Client: The target is the ribosome-associated L7Ae-like protein from Bacillales: MSHGQANQKQTIIGIKQAVKALRKGRVREVILAADADGRLIGDVLSLAEQNGIPVRYEGTRKDLGRAYGIDVGASVIAITE

The starting antibody Fv, numbered sequentially along each chain, is: VH: EVQLVESGGGLVQPGGSLRLSCAASGFTFSRSEMHWVRQAPGKGLEWVASIFIRYSVTSYADSVKGRFTISADTSKNTAYLQMNSLRAEDTAVYYCARGNLSGGRGSGHYLDYWGQGTLVTVSS VL: DIQMTQSPSSLSASVGDRVTITCRASQSDDTAVAWYQQKPGKAPKLLIYSDSTLQSGVPSRFSGSRSGTDFTLTISSLQPEDFATYYCQQSEYGVFTFGQGTKVEIK

Predicted starting complex, target first:
């Protein structure tokens, strides 16, 4: 049991929470929806660039919502440790 | 030394098009956020458009959305503002500026370096 | 959208005076404010960002502070070169909003 335990739910969903995590140095990767509103994600992009955090696109907001269990969709997913 | 130099302004008729350029030097352009801000004669500052160059993410003020397009060419270290369907209210000095986001209490983008501006006049 | 209401719209002061310019945001949030100086015929110049952090090369007579939705730029001892128009700026949710400006004239 201890050997196979992984905290696979090390994700943070949403713009405000991703910004908080990025400022704390807890983020290893950022995932963006291809249809994310650029006006809403500027802080995430600036912080990712400043901290050398890789950013990739993965589907639409609907696709990301489905993948991460958010019915209304998600623009930003921050992957932590 | 950071330098930003706008060009491409001029006189254009309503409904016309114009492309502004912002030549950048003194910093890593490809990893930067760049902005266009305009100022109508005798008026205050109005943000127009932004680009986060590495990620190709753009945003626009409602007053220009659908008519203006911001872009960047990293091989030339140059940002552009393509302005279509120009109107009299687009008459302004257009500045390009480099954006930044600082840590600390609260977040907010700020514009740490500005070009000297290029004048666009939309008149019949 | 956030509205930035700047006051006063203009003021006259003497060299050596303490000058205070206020910017009020229409909503309370975590977003920081920047301040710019613009002289006639010139581009704006960043003075202060993150409410109170001085940009490199800006004289220490300039300072900024925040109380709730009220943001203040202070010039502790006005100098002749401080004749200019001053703008506050906020960028919440990717929307850049500038105050209307305050013109400072020196007697």
């Amino acid at each position: 049991m201890s050997h196979g335990q992984a905290n696979q739910k090390q994700t943070i969903i949403g713009i405000k929470q991703a910004v908080k995590a990025l400022r704390k140095g807890r983020v290893r990767e950022v995932i963006l929806a291809a249809d994310a509103d650029g006006r809403l994600i500027g802080d995430v992009l600036s912080l990712a660039e400043q901290n050398g955090i890789p950013v990739r696109y993965e589907g639409t907001r609907k696709d990301l919502g489905r993948a991460y269990g958010i019915d209304v969709g998600a623009s930003v997913i921050a992957i932590t440790e | 030394e950071v330098q930003l130099v706008e060009s491409g302004g001029g006189l254009v008729q309503p409904g016309g098009s114009l492309r502004l350029s912002c030549a950048a030097s003194g910093f890593t352009f490809s990893r930067s956020e760049m902005h266009w801000v305009r100022q109508a004669p005798g008026k205050g500052l109005e943000w127009v458009a932004s680009i986060f160059i590495r990620y190709s993410v753009t945003s626009y003020a409602d007053s220009v959305k659908g008519r203006f397009t911001i872009s960047a060419d990293t091989s030339k270290n140059t940002a552009y503002l393509q302005m279509n369907s120009l109107r009299a209210e687009d008459t302004a000095v257009y500045y390009c500026a480099r954006g930044n986001l600082s840590g600390g209490r609260g977040s907010g983008h700020y514009l740490d370096y500005w070009g000297q501006g290029t004048l666009v006049t939309v008149s019949s | 959208d956030i509205q930035m209401t700047q006051s006063p719209s203009s003021l006259s002061a003497s060299v050596g005076d303490r000058v205070t310019i206020t910017c009020r945001a229409s909503q309370s949030d975590d977003t920081a404010v920047a301040w710019y100086q613009q002289k006639p015929g010139k581009a704006p110049k960043l003075l202060i960002y993150s409410d109170s952090t001085l940009q490199s090369g800006v004289p220490s007579r300039f300072s900024g502070s925040r109380s709730g939705t009220d943001f203040t730029l202070t010039i502790s001892s006005l100098q002749p070169e401080d004749f200019a128009t001053y703008y506050c700026q906020q960028s919440e949710y990717g929307v850049f909003t500038f105050g209307q400006g305050t013109k400072v004239e020196i007697k």

Consultant: All the structures and binding effects discussed here are computed predictions, not laboratory measurements.

Client: The first trial is VH G104P, in CDR-H3, where the glycine only grazes target R23. What happens?

Consultant: Predicted affinity is far lower, so the starting design remains the incumbent, the best so far. The variant has no reliable placement on the target. With so little direct contact to lose, the likely problem is that proline restricts a backbone that needs glycine's freedom.

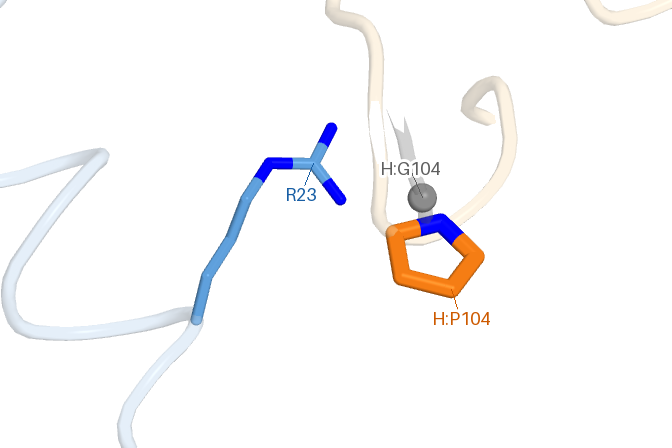
VH G104P is shown near target R23, with the old residue in gray, the new one in orange and the target in blue. These views use one predicted model apiece and draw its polar contacts as dashes; the text follows the consensus of the predictions, so the two can differ.

Client: VH F52, in CDR-H2, rests against target G42 and L45. How does VH F52N fare?

Consultant: It is expected to hurt badly, and no dependable binding arrangement emerges. Target G42 has no side chain, which leaves a flat stretch of helix that an aromatic ring can cover. The smaller, polar asparagine probably cannot replace that packing.

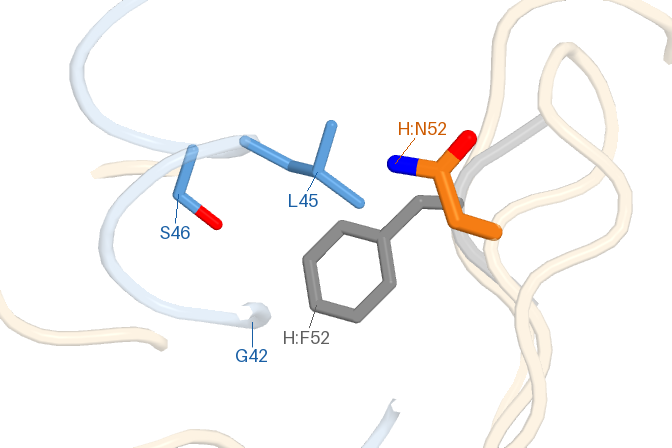
VH F52N appears with target G42, L45 and S46.

Client: What about VH R54K? That CDR-H2 arginine forms a salt bridge with target E49.

Consultant: Predicted affinity is about the same, and the incumbent stays. Lysine keeps the salt bridge, although neighboring VH Y55 loses its hydrogen bond to target E49. Either positive side chain seems able to pair with this glutamate.

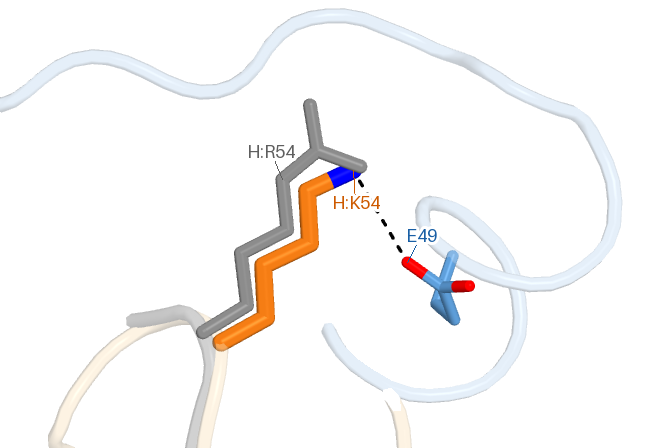
VH R54K is drawn beside target E49.

Client: Next is VH F52G, at the position contacting target G42 and L45.

Consultant: This is a much poorer predicted binder, with no trustworthy docked position. Glycine removes the side chain altogether, which could both leave a gap over the target helix and loosen CDR-H2.

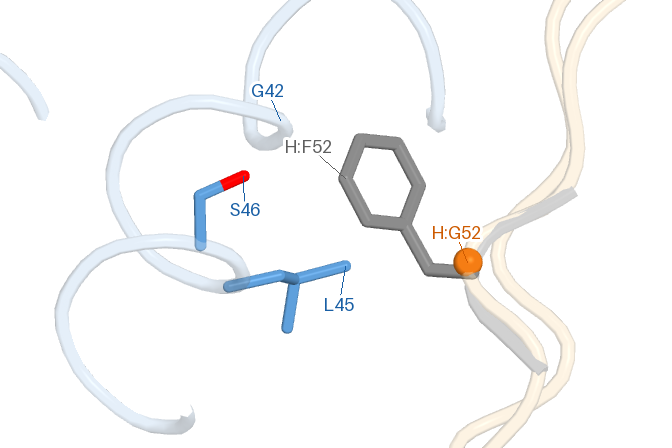
VH F52G is laid onto the incumbent's pose, with target G42, L45 and S46.

Client: And VH F52S, with serine replacing the ring that lies on target G42 and L45?

Consultant: It is predicted to diminish binding sharply, and the geometry of the complex is uncertain. A short side chain ending in a hydroxyl presumably offers too little nonpolar surface to target L45.

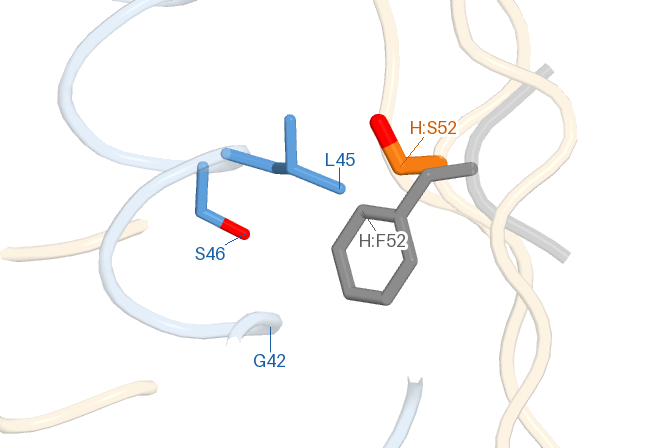
Target G42, L45 and S46 are shown around VH F52S.

Client: VH F52L puts leucine in that same spot against target G42 and L45. What is the result?

Consultant: Predicted affinity is much lower, and the antibody cannot be placed with confidence. Leucine is hydrophobic, so that property alone appears insufficient. The breadth and flatness of the phenylalanine ring may matter as well.

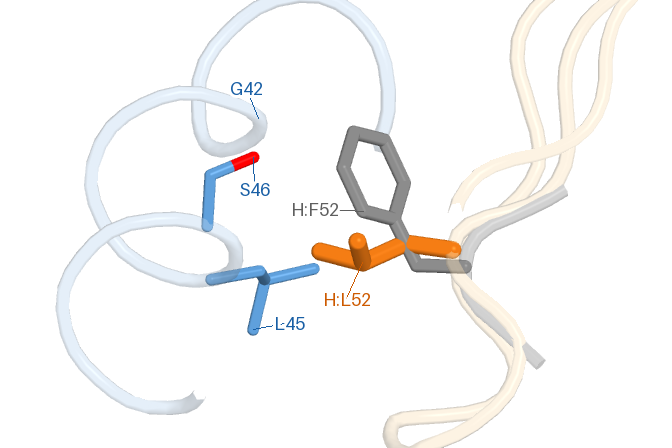
VH F52L is superimposed on the incumbent's pose near target G42, L45 and S46.

Client: Further along CDR-H2, VH V57 nestles against target I41 and L45. What does VH V57L do?

Consultant: The mutation is expected to hurt a great deal. There is no reliable pose from which to read new contacts. Leucine reaches further than valine and branches at a different carbon, so it may crowd a patch that valine fits closely.

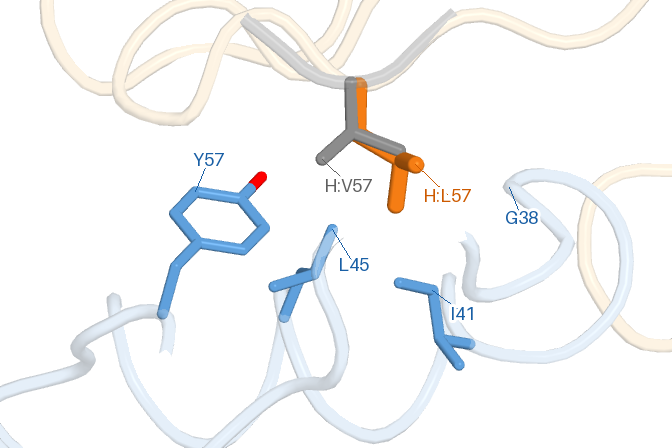
VH V57L is laid onto the incumbent's pose among target G38, I41, L45 and Y57.

Client: How about VH F52E, exchanging the ring over target G42 and L45 for glutamate?

Consultant: That makes a far poorer predicted binder, without a settled position on the target. Burying a carboxylate against a leucine is probably costly, and nearby target E49 could add charge repulsion.

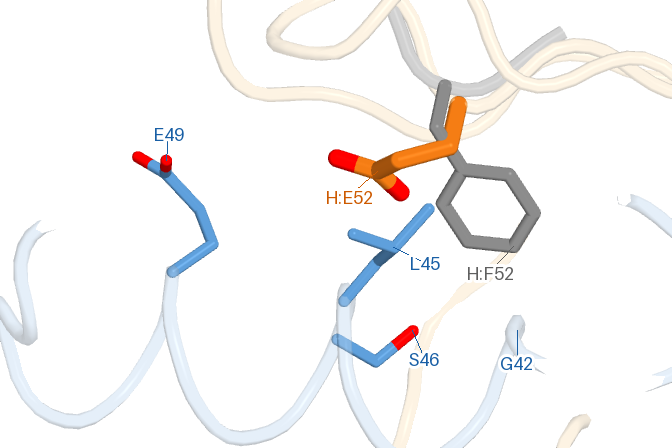
VH F52E is overlaid on the incumbent's pose with target G42, L45, S46 and E49.

Client: VH G99, at the start of CDR-H3, makes no consistent contact with the target. What follows from VH G99D?

Consultant: Predicted affinity is far lower, and no convincing complex forms in the prediction. Target contacts do not explain this. One possibility is that a charged side chain at the base of the loop disturbs its shape.

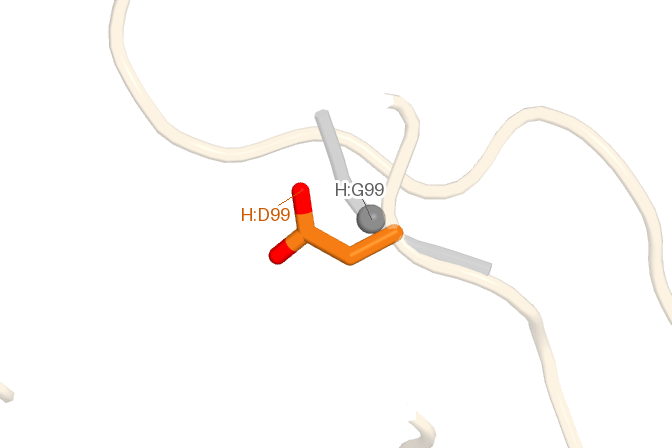
VH G99D is shown with no target residue close enough to draw.

Client: In the same loop, the backbone of VH S102 hydrogen bonds to target R23. What about VH S102V?

Consultant: It is predicted to diminish binding, so the starting design is still the incumbent. The variant's placement is too uncertain to assign contacts. Although the original bond uses the backbone, a branched valine might shift the loop conformation that presents it.

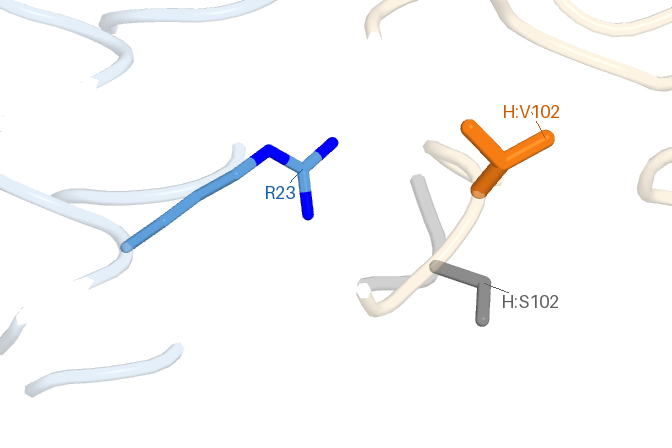
VH S102V is pictured with target R23.

Client: VH E33, in CDR-H1, hydrogen bonds to target S46. How does VH E33Q compare?

Consultant: Predicted affinity is higher, and this variant becomes the incumbent. Glutamine keeps the bond to target S46, and VH H109 gains a hydrogen bond to the same serine. The target helix here carries the acidic D43 and E49, so shedding a negative charge while retaining hydrogen bonding plausibly suits it.

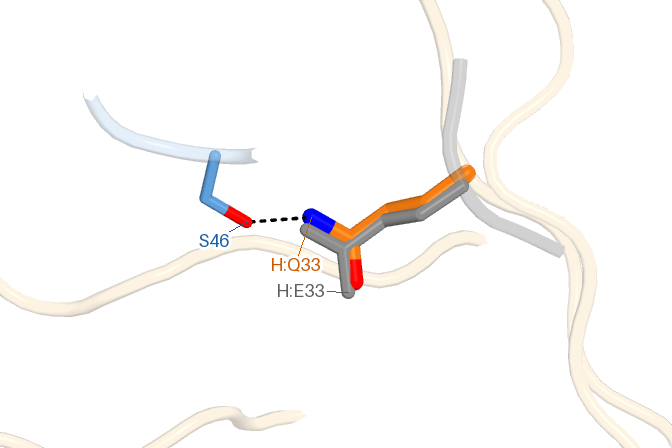
VH E33Q is displayed next to target S46.

Client: On that background comes VH L101Y. The CDR-H3 leucine lies against target D43, S46 and L47.

Consultant: This is expected to help, and it joins VH E33Q in the incumbent. Tyrosine keeps those contacts and also packs against target Q50, with a backbone hydrogen bond to that residue. The backbone bond from VH S102 to target R23 disappears. Covering more of the helix with a larger ring probably outweighs that loss.

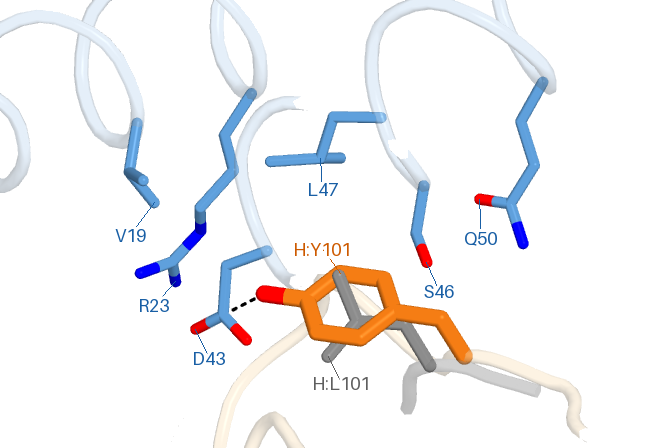
VH L101Y is shown among target V19, R23, D43, S46, L47 and Q50.

Client: VH R105, also in CDR-H3, just brushes target R23. What is the effect of VH R105I?

Consultant: Predicted affinity is essentially unchanged, and the mutation is not carried forward. Isoleucine has no persistent target contact, while VH Y55 gains packing against target E49 and a hydrogen bond to its backbone. The side chain at VH position 105 seems to contribute little either way.

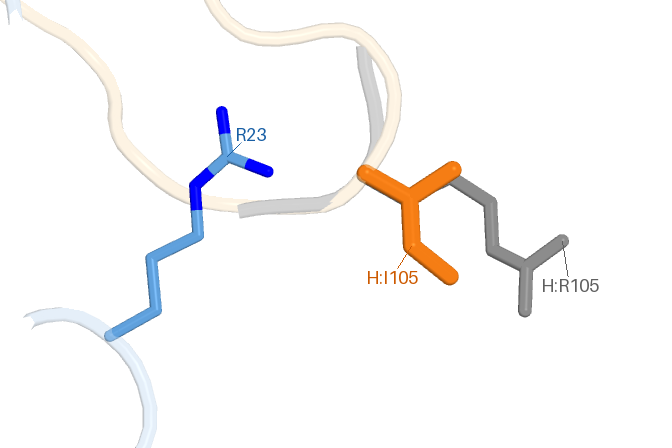
VH R105I is drawn with target R23.

Client: VH H109, in CDR-H3, sits against target G42, D43 and S46, hydrogen bonding to the backbone of the first and to both of the others. What does VH H109P do?

Consultant: It is predicted to diminish binding severely. Proline makes only glancing contact with target D43, and new packing of VH Y55 against target E49 does not compensate. The likely cause is the loss of histidine's polar network, perhaps along with a distorted loop.

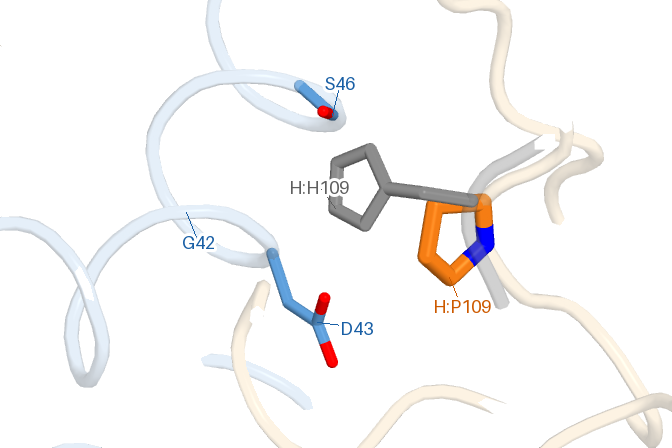
VH H109P appears alongside target G42, D43 and S46.

Client: The next trial is VH S107Q + VL T31Y, in CDR-H3 and CDR-L1. Neither old residue holds a steady target contact in the incumbent.

Consultant: The pair is predicted to boost binding, and both enter the incumbent. VH Q107 packs against target R23 and hydrogen bonds to it, while VL Y31 does the same with target D43. VH R54 also gains packing against target E49. The longer side chains seem to span gaps that serine and threonine leave open, but neither mutation can be credited separately.

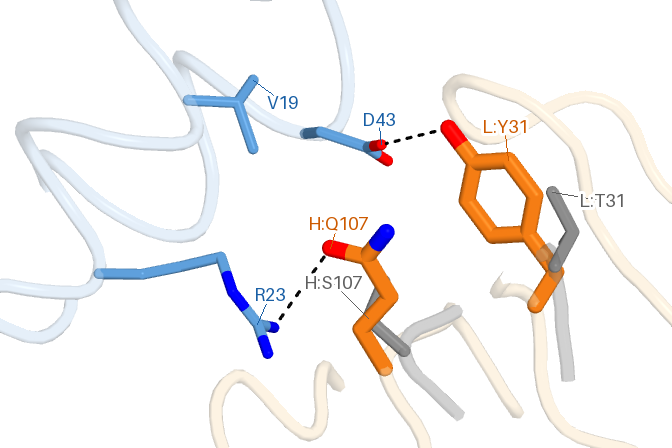
VH S107Q + VL T31Y is shown with target V19, R23 and D43.

Client: With those in place, how does VH H109P fare? The histidine still touches target G42, D43 and S46, with hydrogen bonds to the latter two.

Consultant: The variant is a much poorer predicted binder. Proline hardly reaches target D43. VH F52 picks up contact with target S46, but VH R54 loses its packing against target E49, and backbone hydrogen bonds vanish from VH G103 to target R23 and from VL Y93 to target G42. This suggests that the histidine also helps seat the surrounding loops.

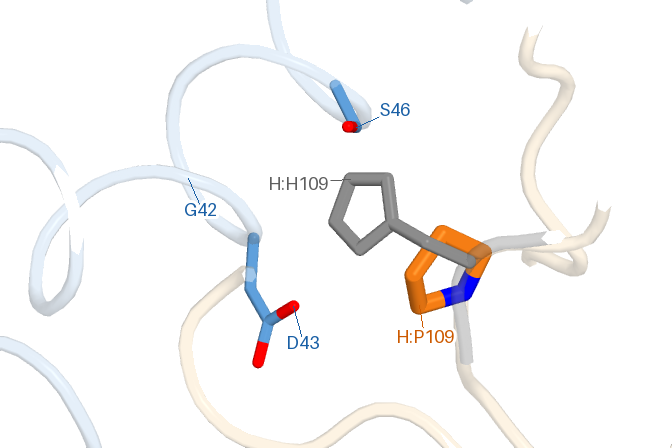
Target G42, D43 and S46 are drawn around VH H109P.

Client: And VH F52L on this incumbent, where the ring still lies against target G42 and L45?

Consultant: Predicted affinity is far lower, so phenylalanine stays. This time leucine does contact target G42 and L45. However, VH Q33 loses its hydrogen bond to target S46, VH R54 its packing against target E49, and VH Y55 its backbone hydrogen bond to target Y57. Leucine apparently reaches the same partners without supporting the neighboring contacts as the ring does.

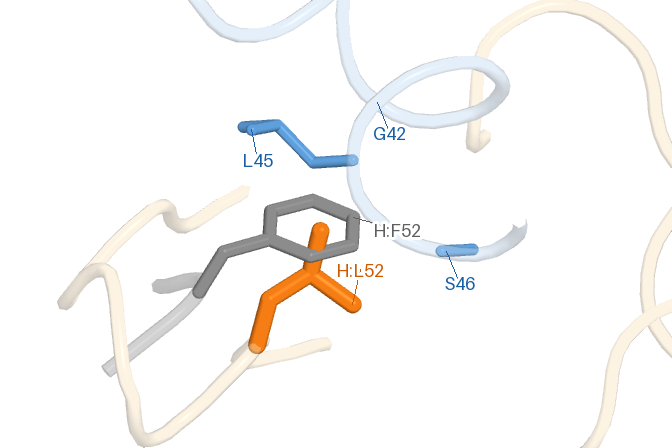
VH F52L is pictured beside target G42, L45 and S46.

Client: Which design is best overall?

Consultant: The one carrying VH E33Q + VH L101Y + VH S107Q + VL T31Y. It is a far better predicted binder than the starting design, and its interface is modelled with confidence. Its sequence is: VH: EVQLVESGGGLVQPGGSLRLSCAASGFTFSRSQMHWVRQAPGKGLEWVASIFIRYSVTSYADSVKGRFTISADTSKNTAYLQMNSLRAEDTAVYYCARGNYSGGRGQGHYLDYWGQGTLVTVSS VL: DIQMTQSPSSLSASVGDRVTITCRASQSDDYAVAWYQQKPGKAPKLLIYSDSTLQSGVPSRFSGSRSGTDFTLTISSLQPEDFATYYCQQSEYGVFTFGQGTKVEIK

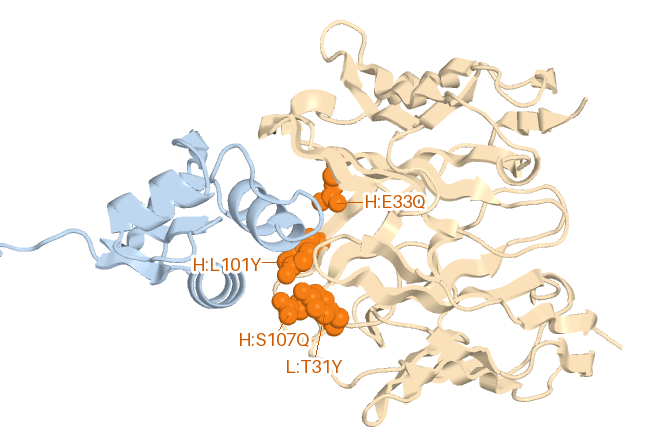
The whole final complex shows the target in pale blue and the binder in pale orange, with side chains that differ from the start as orange spheres.

Client: What does this target want from a binder?

Consultant: The predictions favor closely fitted packing along the target helix from I41 to Q50. That means phenylalanine at VH 52 over target G42 and L45, a compact valine at VH 57 against target I41 and L45, and tyrosine at VH 101 reaching from target D43 to Q50.

Around that core, they favor hydrogen bonding side chains: glutamine at VH 33 for target S46, and histidine at VH 109 for target D43 and S46. Glutamine at VH 107 and tyrosine at VL 31, judged only as a pair, extend the interface at target R23 and D43. Either arginine or lysine at VH 54 pairs with target E49. VH Y55 on target L45 and V55, VL Y93 on target L40, and the salt bridge from VH D62 to target R39 also belong to the modelled interface, though no trial varies them.

The predictions argue against small, polar or acidic residues at VH 52, leucine at VH 52 or 57, and a return to the negative charge at VH 33. In CDR-H3, they disfavor proline at VH 104 or 109, aspartate at VH 99 and valine at VH 102, probably in part because the loop's shape matters even where it scarcely meets the target.